# A nanobody against PurS

The nanobody covers a patch of PurS, a subunit of phosphoribosylformylglycinamidine synthase, where a lysine-rich helix lies beside a beta strand. Hydrophobic side chains sit among the charges, and acidic residues line the strand and a nearby loop.

Target sequence: MEITVNIFFKEGVLDPQGKAIQKALHSLNFHKVSEVKIAKQIKIKLDEKDKEKAKKEVIQMCEELLVNSVIEDYELVL

Starting nanobody: QVQLVESGGGLVQPGGSLRLSCAASGFTFDSDSINTMGWFRQAPGQGLEAVAAIQLVLGSTYYADSVKGRFTISRDNSKNTLYLQMNSLRAEDTAVYYCAAQSIVSELYPSYVKYWGQGTLVTVSS

Here is the predicted structure of the unmutated complex.
């Protein structure tokens, strides 16, 4: 099955790429833009048919490798 | 459809205890895209405060500093129910308590809450 992980900065953590894009959008006259946030999406294909097992395994991958828990949060899309 | 129903609120004297329950339906704690559940509270005339959270797969817990050591969050997966044990209650704990569910594996943030309960009133008064 395929599980998608969305990874993004925690509330209050500076998003440098988002800030740079916001500044560029303002210079192109999109002045109503109040915030831009960038997220990563990781799509994982795993040989597992049990949804509950797959979810638990992917959460463990996030905790051990994919997500920097100091500055990032994540969600799964099954 | 997903529904969160709180219960267990009421009037209690300072130093007393209450146990709040949040019965969840329309999703299971271990098979859905909901990953964190917990409790917010709102005192009269105050903003919304995250009180306690539990990550459903990992079991990790978070508590606001104001409630650490007094409140305990827990769950019973067989009953699809979240609990908040509130001990050593104080007047400042008086608030409407809301059960919340979010997709993010994190602490609770109001902007990420997908489902809210209706709220249950806790009054701590002599």
């Amino acid at each position: 099955m395929e599980i998608t992980v969305n990874i993004f900065f925690k509330e209050g953590v500076l998003d440098p790429q988002g800030k740079a894009i916001q500044k560029a959008l303002h210079s192109l006259n999109f002045h109503k833009v109040s915030e831009v946030k960038i997220a990563k999406q990781i799509k994982i294909k795993l040989d597992e048919k049990d949804k509950e097992k797959a979810k638990k395994e992917v959460i463990q991958m996030c905790e051990e490798l994919l997500v920097n828990s100091v500055i990032e949060d994540y969600e799964l899309v099954l | 459809q997903v529904q969160l129903v709180e219960s267990g609120g009421g009037l209690v004297q300072p130093g007393g205890s209450l146990r709040l329950s949040c019965a969840a339906s329309g999703f299971t704690f271990d098979s859905d895209s909901i990953n964190t559940m917990g409790w917010f509270r709102q005192a009269p005339g105050q903003g919304l405060e995250a009180v306690a959270a539990i990550q459903l797969v990992l079991g990790s817990t978070y508590y606001a500093d104001s409630v650490k050591g007094r409140f305990t969050i827990s769950r019973d997966n067989s009953k699809n129910t979240l609990y908040l044990q509130m001990n050593s209650l104080r007047a400042e704990d008086t608030a409407v308590y809301y059960c919340a569910a979010q997709s993010i594996v994190s602490e609770l943030y109001p902007s990420y809450v997908k489902y809210w309960g209706q709220g249950t009133l806790v009054t701590v008064s002599s």

Numbering is sequential along each chain and follows no antibody scheme. At the start, the binder's CDR1 hydrogen-bonds to target K55, and CDR2 rests farther along the same helix. CDR3 pairs backbone to backbone with target Y74 and spreads over F8, E11, D73 and E75. All structures here are computed, and every outcome is a prediction from the modelled interface rather than a measurement. Each candidate is made from, and compared with, the best design so far, called the reference.

1. The swap is S to R at position 106, in CDR3, where the serine hydrogen-bonds to target D73. In predicted binding, the advantage goes to the reference. The candidate cannot be placed reliably on the target, so the loss of the serine's bond is only a possible cause.

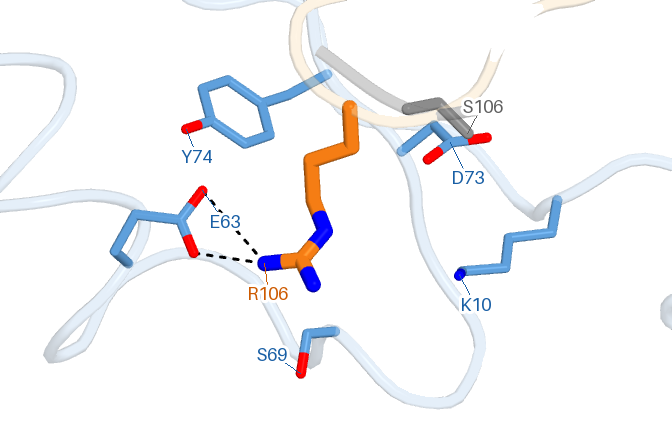
S to R at position 106, with the old side chain gray, the new one orange, and target K10, E63, S69, D73 and Y74 blue. Dashes in these pictures mark polar contacts in a single prediction; a bond that most other predictions lack is treated as absent in the text.

2. This candidate pairs S to R at position 106 with E to P at position 107. The serine bonds to target D73, while the glutamate has no lasting partner. Under these swaps, the interface is expected to weaken. Again no dependable structure emerges, and we can say only that proline does not rescue the arginine in this setting.

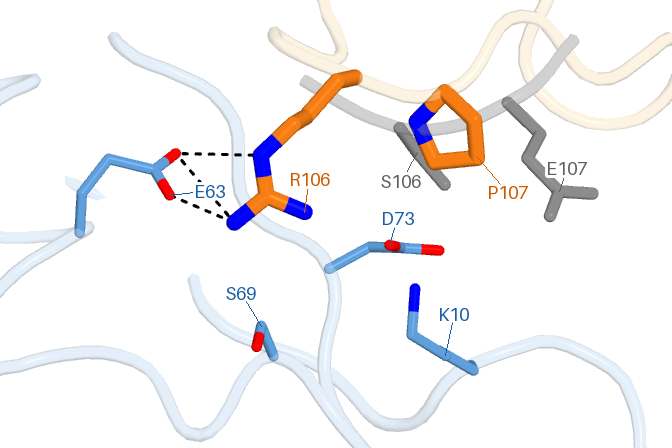
S to R at position 106 and E to P at position 107, with target K10, E63, S69 and D73.

3. The swap is Y to R at position 112, where the CDR3 tyrosine lies against target F8 and E11. The model suggests that recognition is essentially unaffected, and the reference stays. The arginine keeps the F8 contact and forms a salt bridge with E11, but it approaches target K37, and binder S106 loses its bond to target D73. The gains and costs probably cancel.

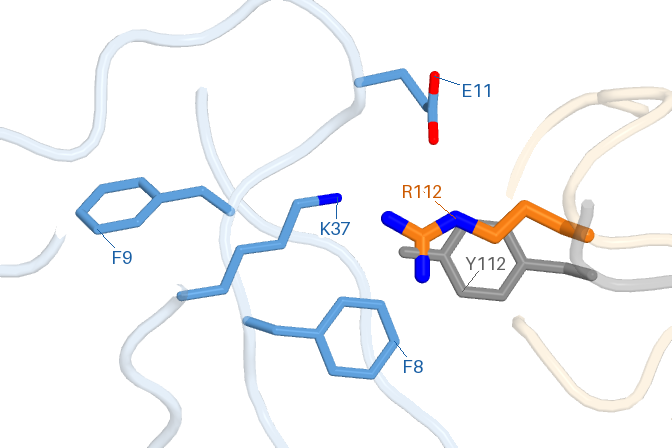
Y to R at position 112, with target F8, F9, E11 and K37.

4. Here N to Y at position 35, in CDR1, accompanies S to R at position 106. The old residues hydrogen-bond to target K55 and D73, respectively. Predicted binding favors the candidate, which becomes the reference. The tyrosine lies across target K55, I59 and L76, while the arginine forms a salt bridge with target E63 and touches S69. CDR1 also changes its grip: a backbone bond to target K55 passes from binder I34 to D30, and binder D32 pairs with target K51. Since the arginine alone is unfavorable, the tyrosine seems to make the difference, perhaps by seating the binder so that the arginine finds a partner. Its effect without the arginine is untested.

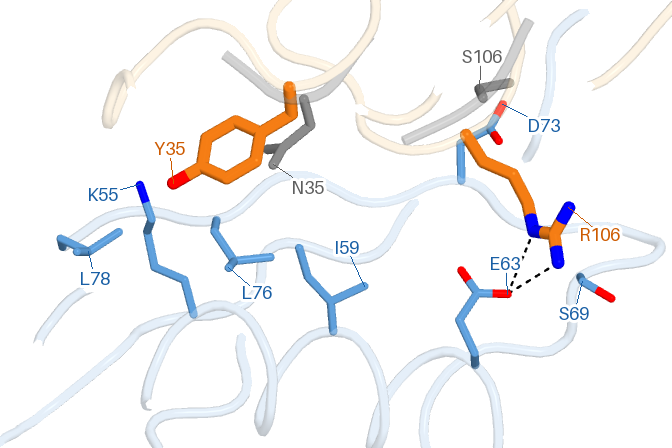
N to Y at position 35 and S to R at position 106, with target residues including K55, I59, E63, S69 and L76.

5. The swaps are D to R at position 30 and V to F at position 105. The aspartate sits near target E52 and has a backbone bond to K55; the valine touches target I59 and pairs with the backbone of Y74. The modelled interface becomes much weaker, with no trustworthy pose to inspect. A phenyl ring might crowd the strand pairing, or arginine might repel the target's lysines, but the two effects cannot be separated.

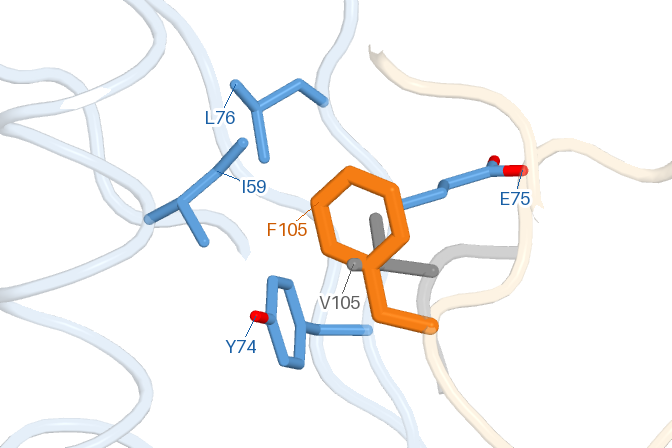
V to F at position 105, with target I59, Y74, E75 and L76.

6. The swap is I to V at position 104, where the CDR3 isoleucine rests on target F8 and D73. The model suggests that this enhances recognition, and the valine is carried forward. It keeps both contacts and also meets target E75. Being shorter but still beta-branched, it may let the loop settle more closely against the strand.

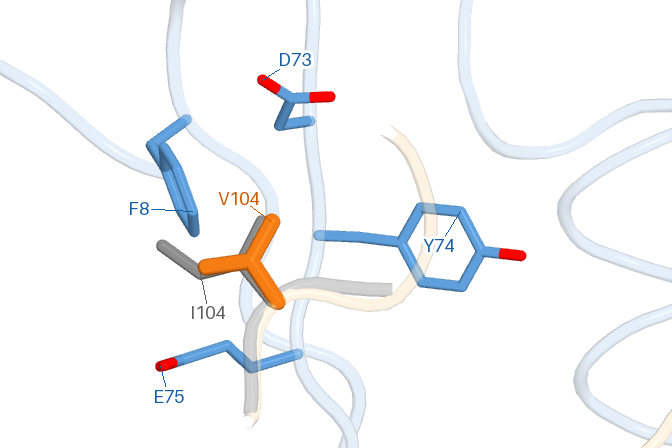
I to V at position 104, with target F8, D73, Y74 and E75.

7. Next is S to N at position 111, where the CDR3 serine hydrogen-bonds to target E11. The reference has the advantage in predicted binding. The asparagine finds no stable partner, and neighboring binder Y112 loses its hydrogen bond to target D73. The longer amide apparently cannot reproduce the geometry of the small hydroxyl.

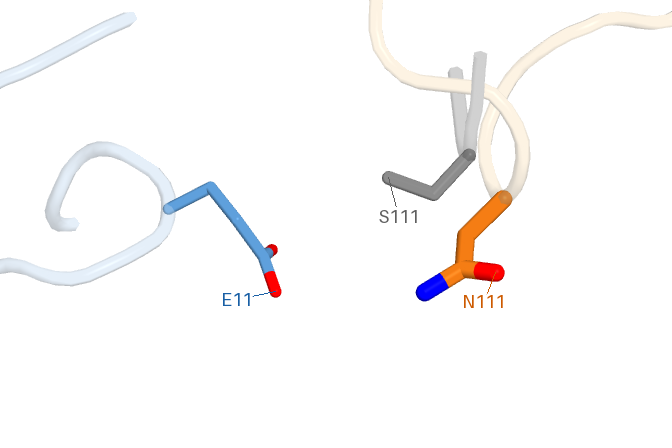
S to N at position 111, with target E11.

8. In CDR2, the swap is V to P at position 57, where the valine leans on target K56 and I59. The interface is predicted to become far weaker. Proline keeps I59 but loses K56, and binder E107 comes into contact with target D73. The likely costs are poorer coverage of the helix and a backbone constraint that does not suit this loop.

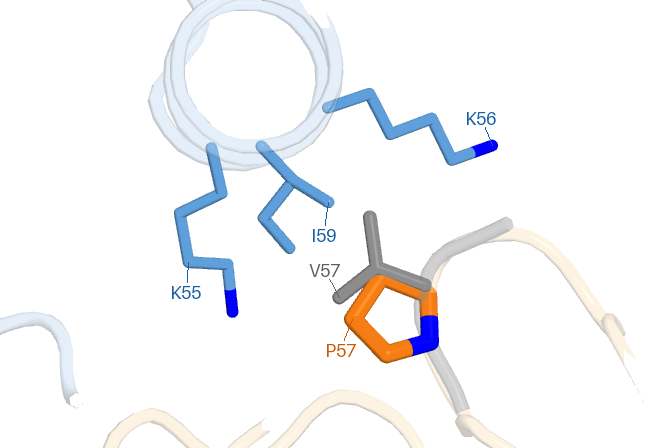
V to P at position 57, with target K55, K56 and I59.

9. This candidate carries D to L at position 30, replacing the acid that lies near target E52 and has a backbone bond to K55. The model suggests that recognition is severely hindered. Leucine only grazes those residues, binder S31 loses its own backbone bond to K55, and binder D32 no longer rests against target K51. The aspartate probably helps organize CDR1 around the lysines, which outweighs any repulsion from E52.

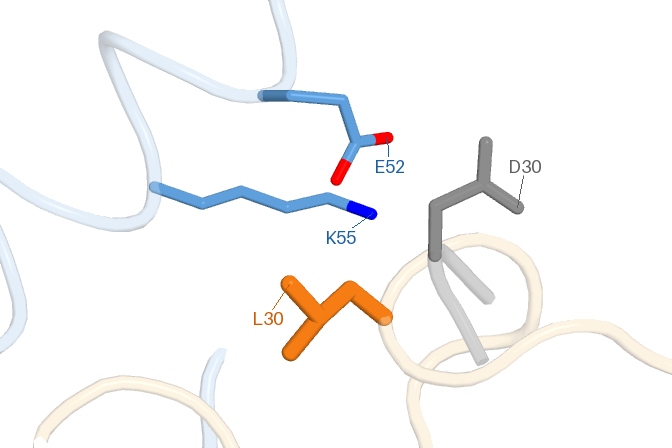
D to L at position 30, with target E52 and K55.

10. The swap is Y to H at position 112, where the tyrosine now touches target F8 and hydrogen-bonds to D73. Predicted binding is a tie, so the reference stands. Histidine just brushes target F8, E11 and D73, while binder E107 gains a backbone bond to D73 and its charge no longer sits close to that acid. This may compensate for the lost tyrosine contacts.

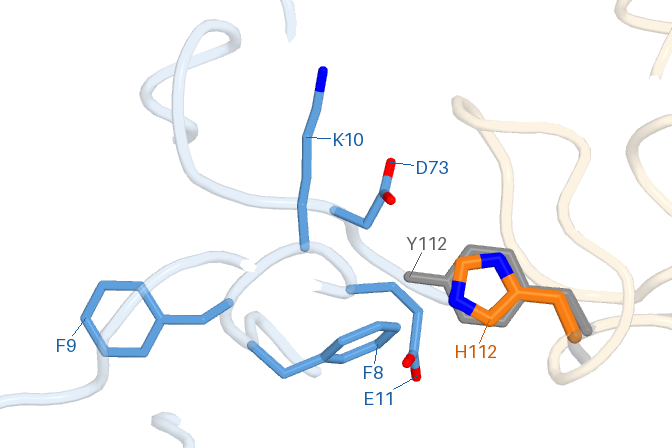
Y to H at position 112, with target residues including F8, E11 and D73.

11. The swap is Y to L at position 35, where the ring covers target K55, I59 and L76. With leucine, the computed interface becomes much weaker, and the binder's placement is uncertain. Hydrophobicity alone seems insufficient; a broad ring may be needed to span the gap between helix and strand.

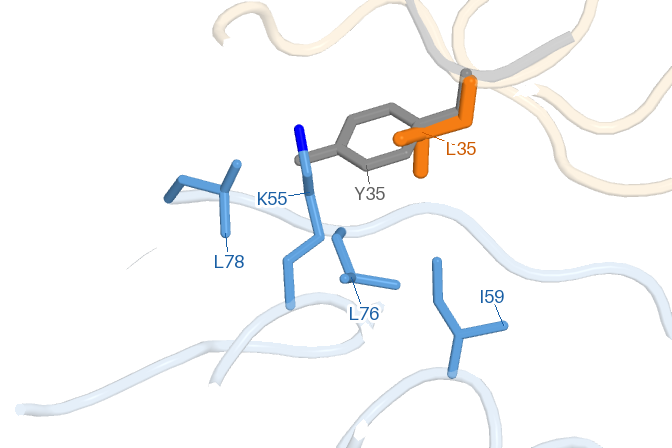
Y to L at position 35, with target K55, I59, L76 and L78.

12. Here S to T at position 31 comes with L to M at position 58. The serine has a backbone bond to target K55, and the leucine touches target K56, I59 and Q60. The model suggests that the pair greatly hinders recognition. Threonine scarcely reaches target E52 and K55, while methionine keeps K56 and I59 but not Q60. Binder D30 also loses its bond to K55, and binder Y35 leaves I59. A disturbed CDR1 is a plausible cause, though either swap could be responsible.

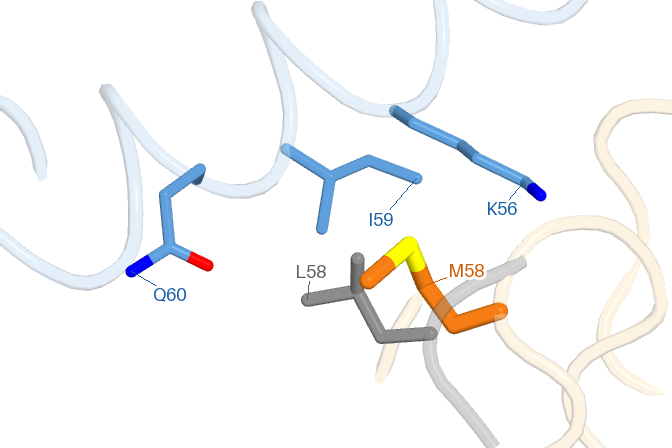
L to M at position 58, with target K56, I59 and Q60.

13. The swap is D to H at position 32, where the aspartate forms salt bridges with target K51 and K55. Predicted binding favors the reference by a wide margin. Histidine makes no persistent contact, and binder D30 and S31 both lose their backbone bonds to K55. The negative charge likely holds the lysines where the rest of the loop can engage them.

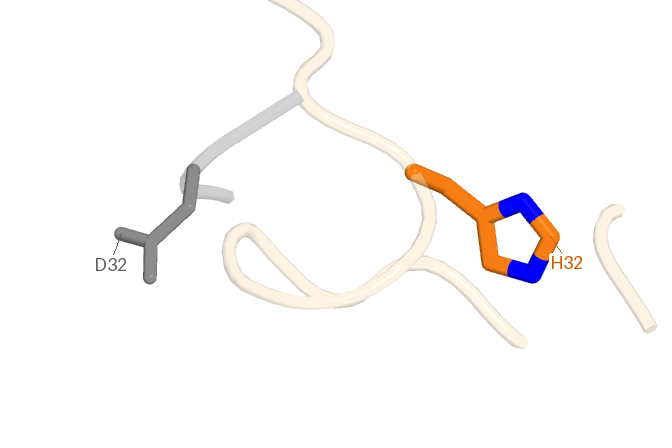
D to H at position 32, with the old binder laid onto the new pose and no target residue near enough to draw.

14. The swap is E to P at position 107, where the glutamate now forms a salt bridge with target K10 but lies close to the acidic D73. The interface is predicted to become much stronger, and this candidate is the new reference. Proline itself hardly meets either residue. Elsewhere, binder Y109 gains a hydrogen bond to target E11 and binder V57 reaches target K55, while binder V104 and V105 give up some packing. These contacts do not readily explain so large a gain. Proline may stiffen CDR3 in a useful shape while removing a repulsion. It brings no such rescue in candidate 2, which lacks binder Y35 and V104, so context appears to matter.

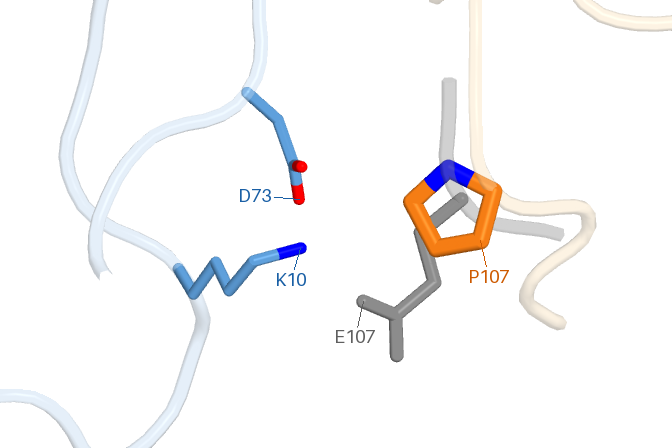
E to P at position 107, with target K10 and D73.

15. This candidate has V to I at position 104, restoring the starting residue where valine now touches only target F8. The model suggests that recognition suffers greatly. Isoleucine still meets F8, but binder Y109 loses its hold on target E11, and binder R106 no longer packs against target E63. As candidate 6 also implies, the extra bulk probably shifts the surrounding loop.

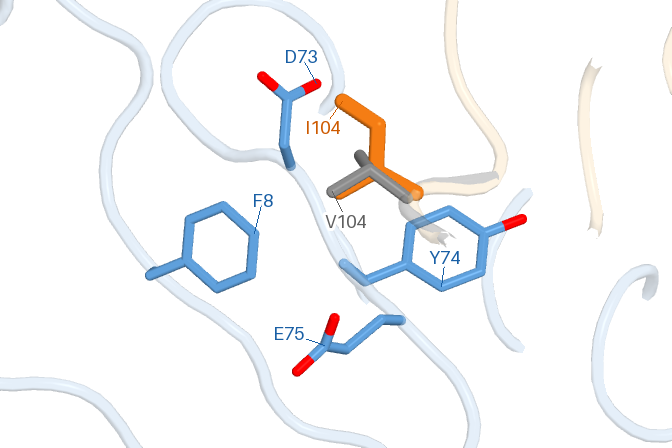
V to I at position 104, with target F8, D73, Y74 and E75.

16. The swap is Y to K at position 109, where the CDR3 tyrosine touches and hydrogen-bonds to target E11. Neither design has the advantage in predicted binding, and tyrosine stays. Lysine lies against E11 and forms a salt bridge with it, apparently an even exchange.

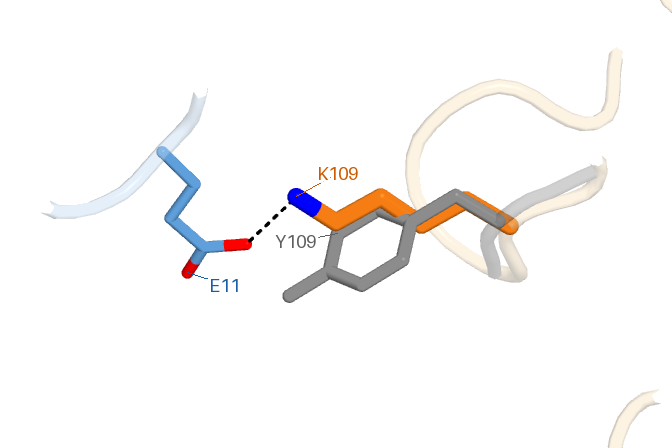
Y to K at position 109, with target E11.

17. The swap is Y to H at position 109, again replacing the partner of target E11. The modelled interface becomes neither stronger nor weaker, leaving the reference unchanged. Histidine makes only a glancing contact with E11, which suggests that a firm bond from this position is dispensable.

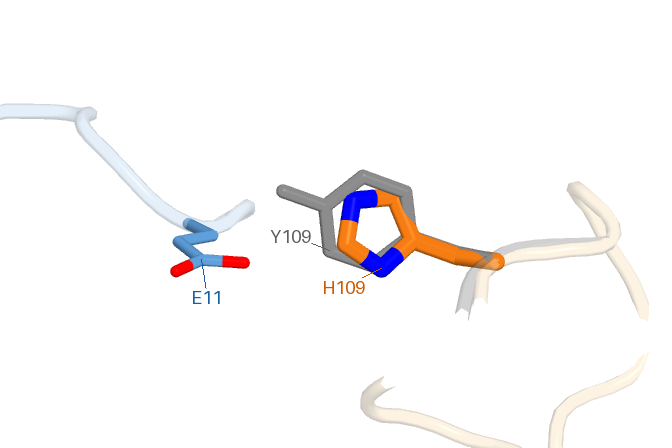
Y to H at position 109, with target E11.

18. This candidate combines S to T at position 31 with Y to T at position 109, where the old residues bond to target K55 and E11, respectively. The model suggests that recognition is strongly hindered. Binder T31 keeps the backbone bond to K55, but T109 has no regular contact. CDR1 rearranges: binder D30 loses its bond to K55 as S33 gains one, binder D32 stops packing against target K51, and binder I34 reaches target L76 and L78. The resemblance to candidate 12 casts suspicion on T31, although it is never tested alone.

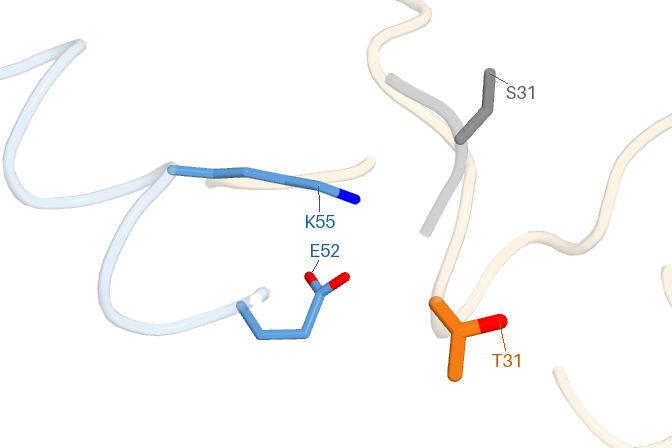
S to T at position 31, with the old binder laid onto the new pose beside target E52 and K55.

The best design overall is candidate 14, which has a confidently modelled interface and is predicted to bind far better than the start. It carries N to Y at position 35, I to V at position 104, S to R at position 106 and E to P at position 107.

Final nanobody: QVQLVESGGGLVQPGGSLRLSCAASGFTFDSDSIYTMGWFRQAPGQGLEAVAAIQLVLGSTYYADSVKGRFTISRDNSKNTLYLQMNSLRAEDTAVYYCAAQSVVRPLYPSYVKYWGQGTLVTVSS

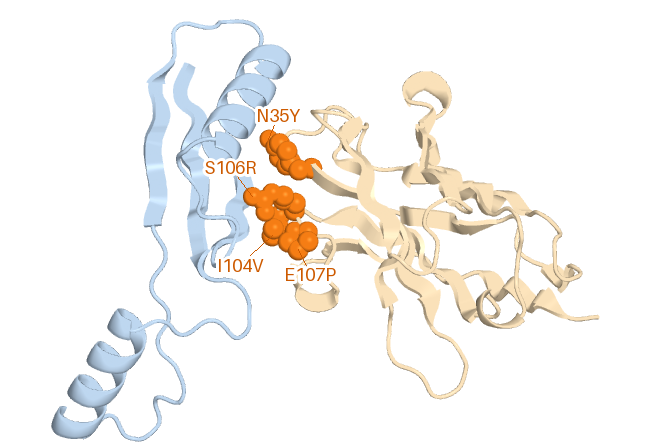
The whole final complex, with the target pale blue, the binder pale orange and the side chains that differ from the start as orange spheres.

On the target's helix, the predictions favor a CDR1 built around K51 and K55. Binder D30 and S31 provide backbone hydrogen bonds, D32 supplies the negative charge, and the aromatic Y35 spans target K55 and L76. Beside them, the aliphatic binder residues V57 and L58 cover target K56 and I59.

Along the strand, the favored CDR3 has S103 bonded to target E75, a compact V104 on target F8, and V105 paired with the backbone of target Y74. With binder Y35 present, R106 can reach target E63, and proline is then preferred to an acid at binder position 107. Serine is favored over asparagine at binder position 111. Binder positions 109 and 112 are more forgiving, each accepting histidine or a basic side chain with no clear predicted change.

The predictions argue against removing the CDR1 aspartates, or giving the binder leucine at 35, proline at 57, isoleucine at 104, or arginine at 106 without Y35. Threonine at 31 and phenylalanine at 105 also deserve caution, though that evidence comes only from paired swaps.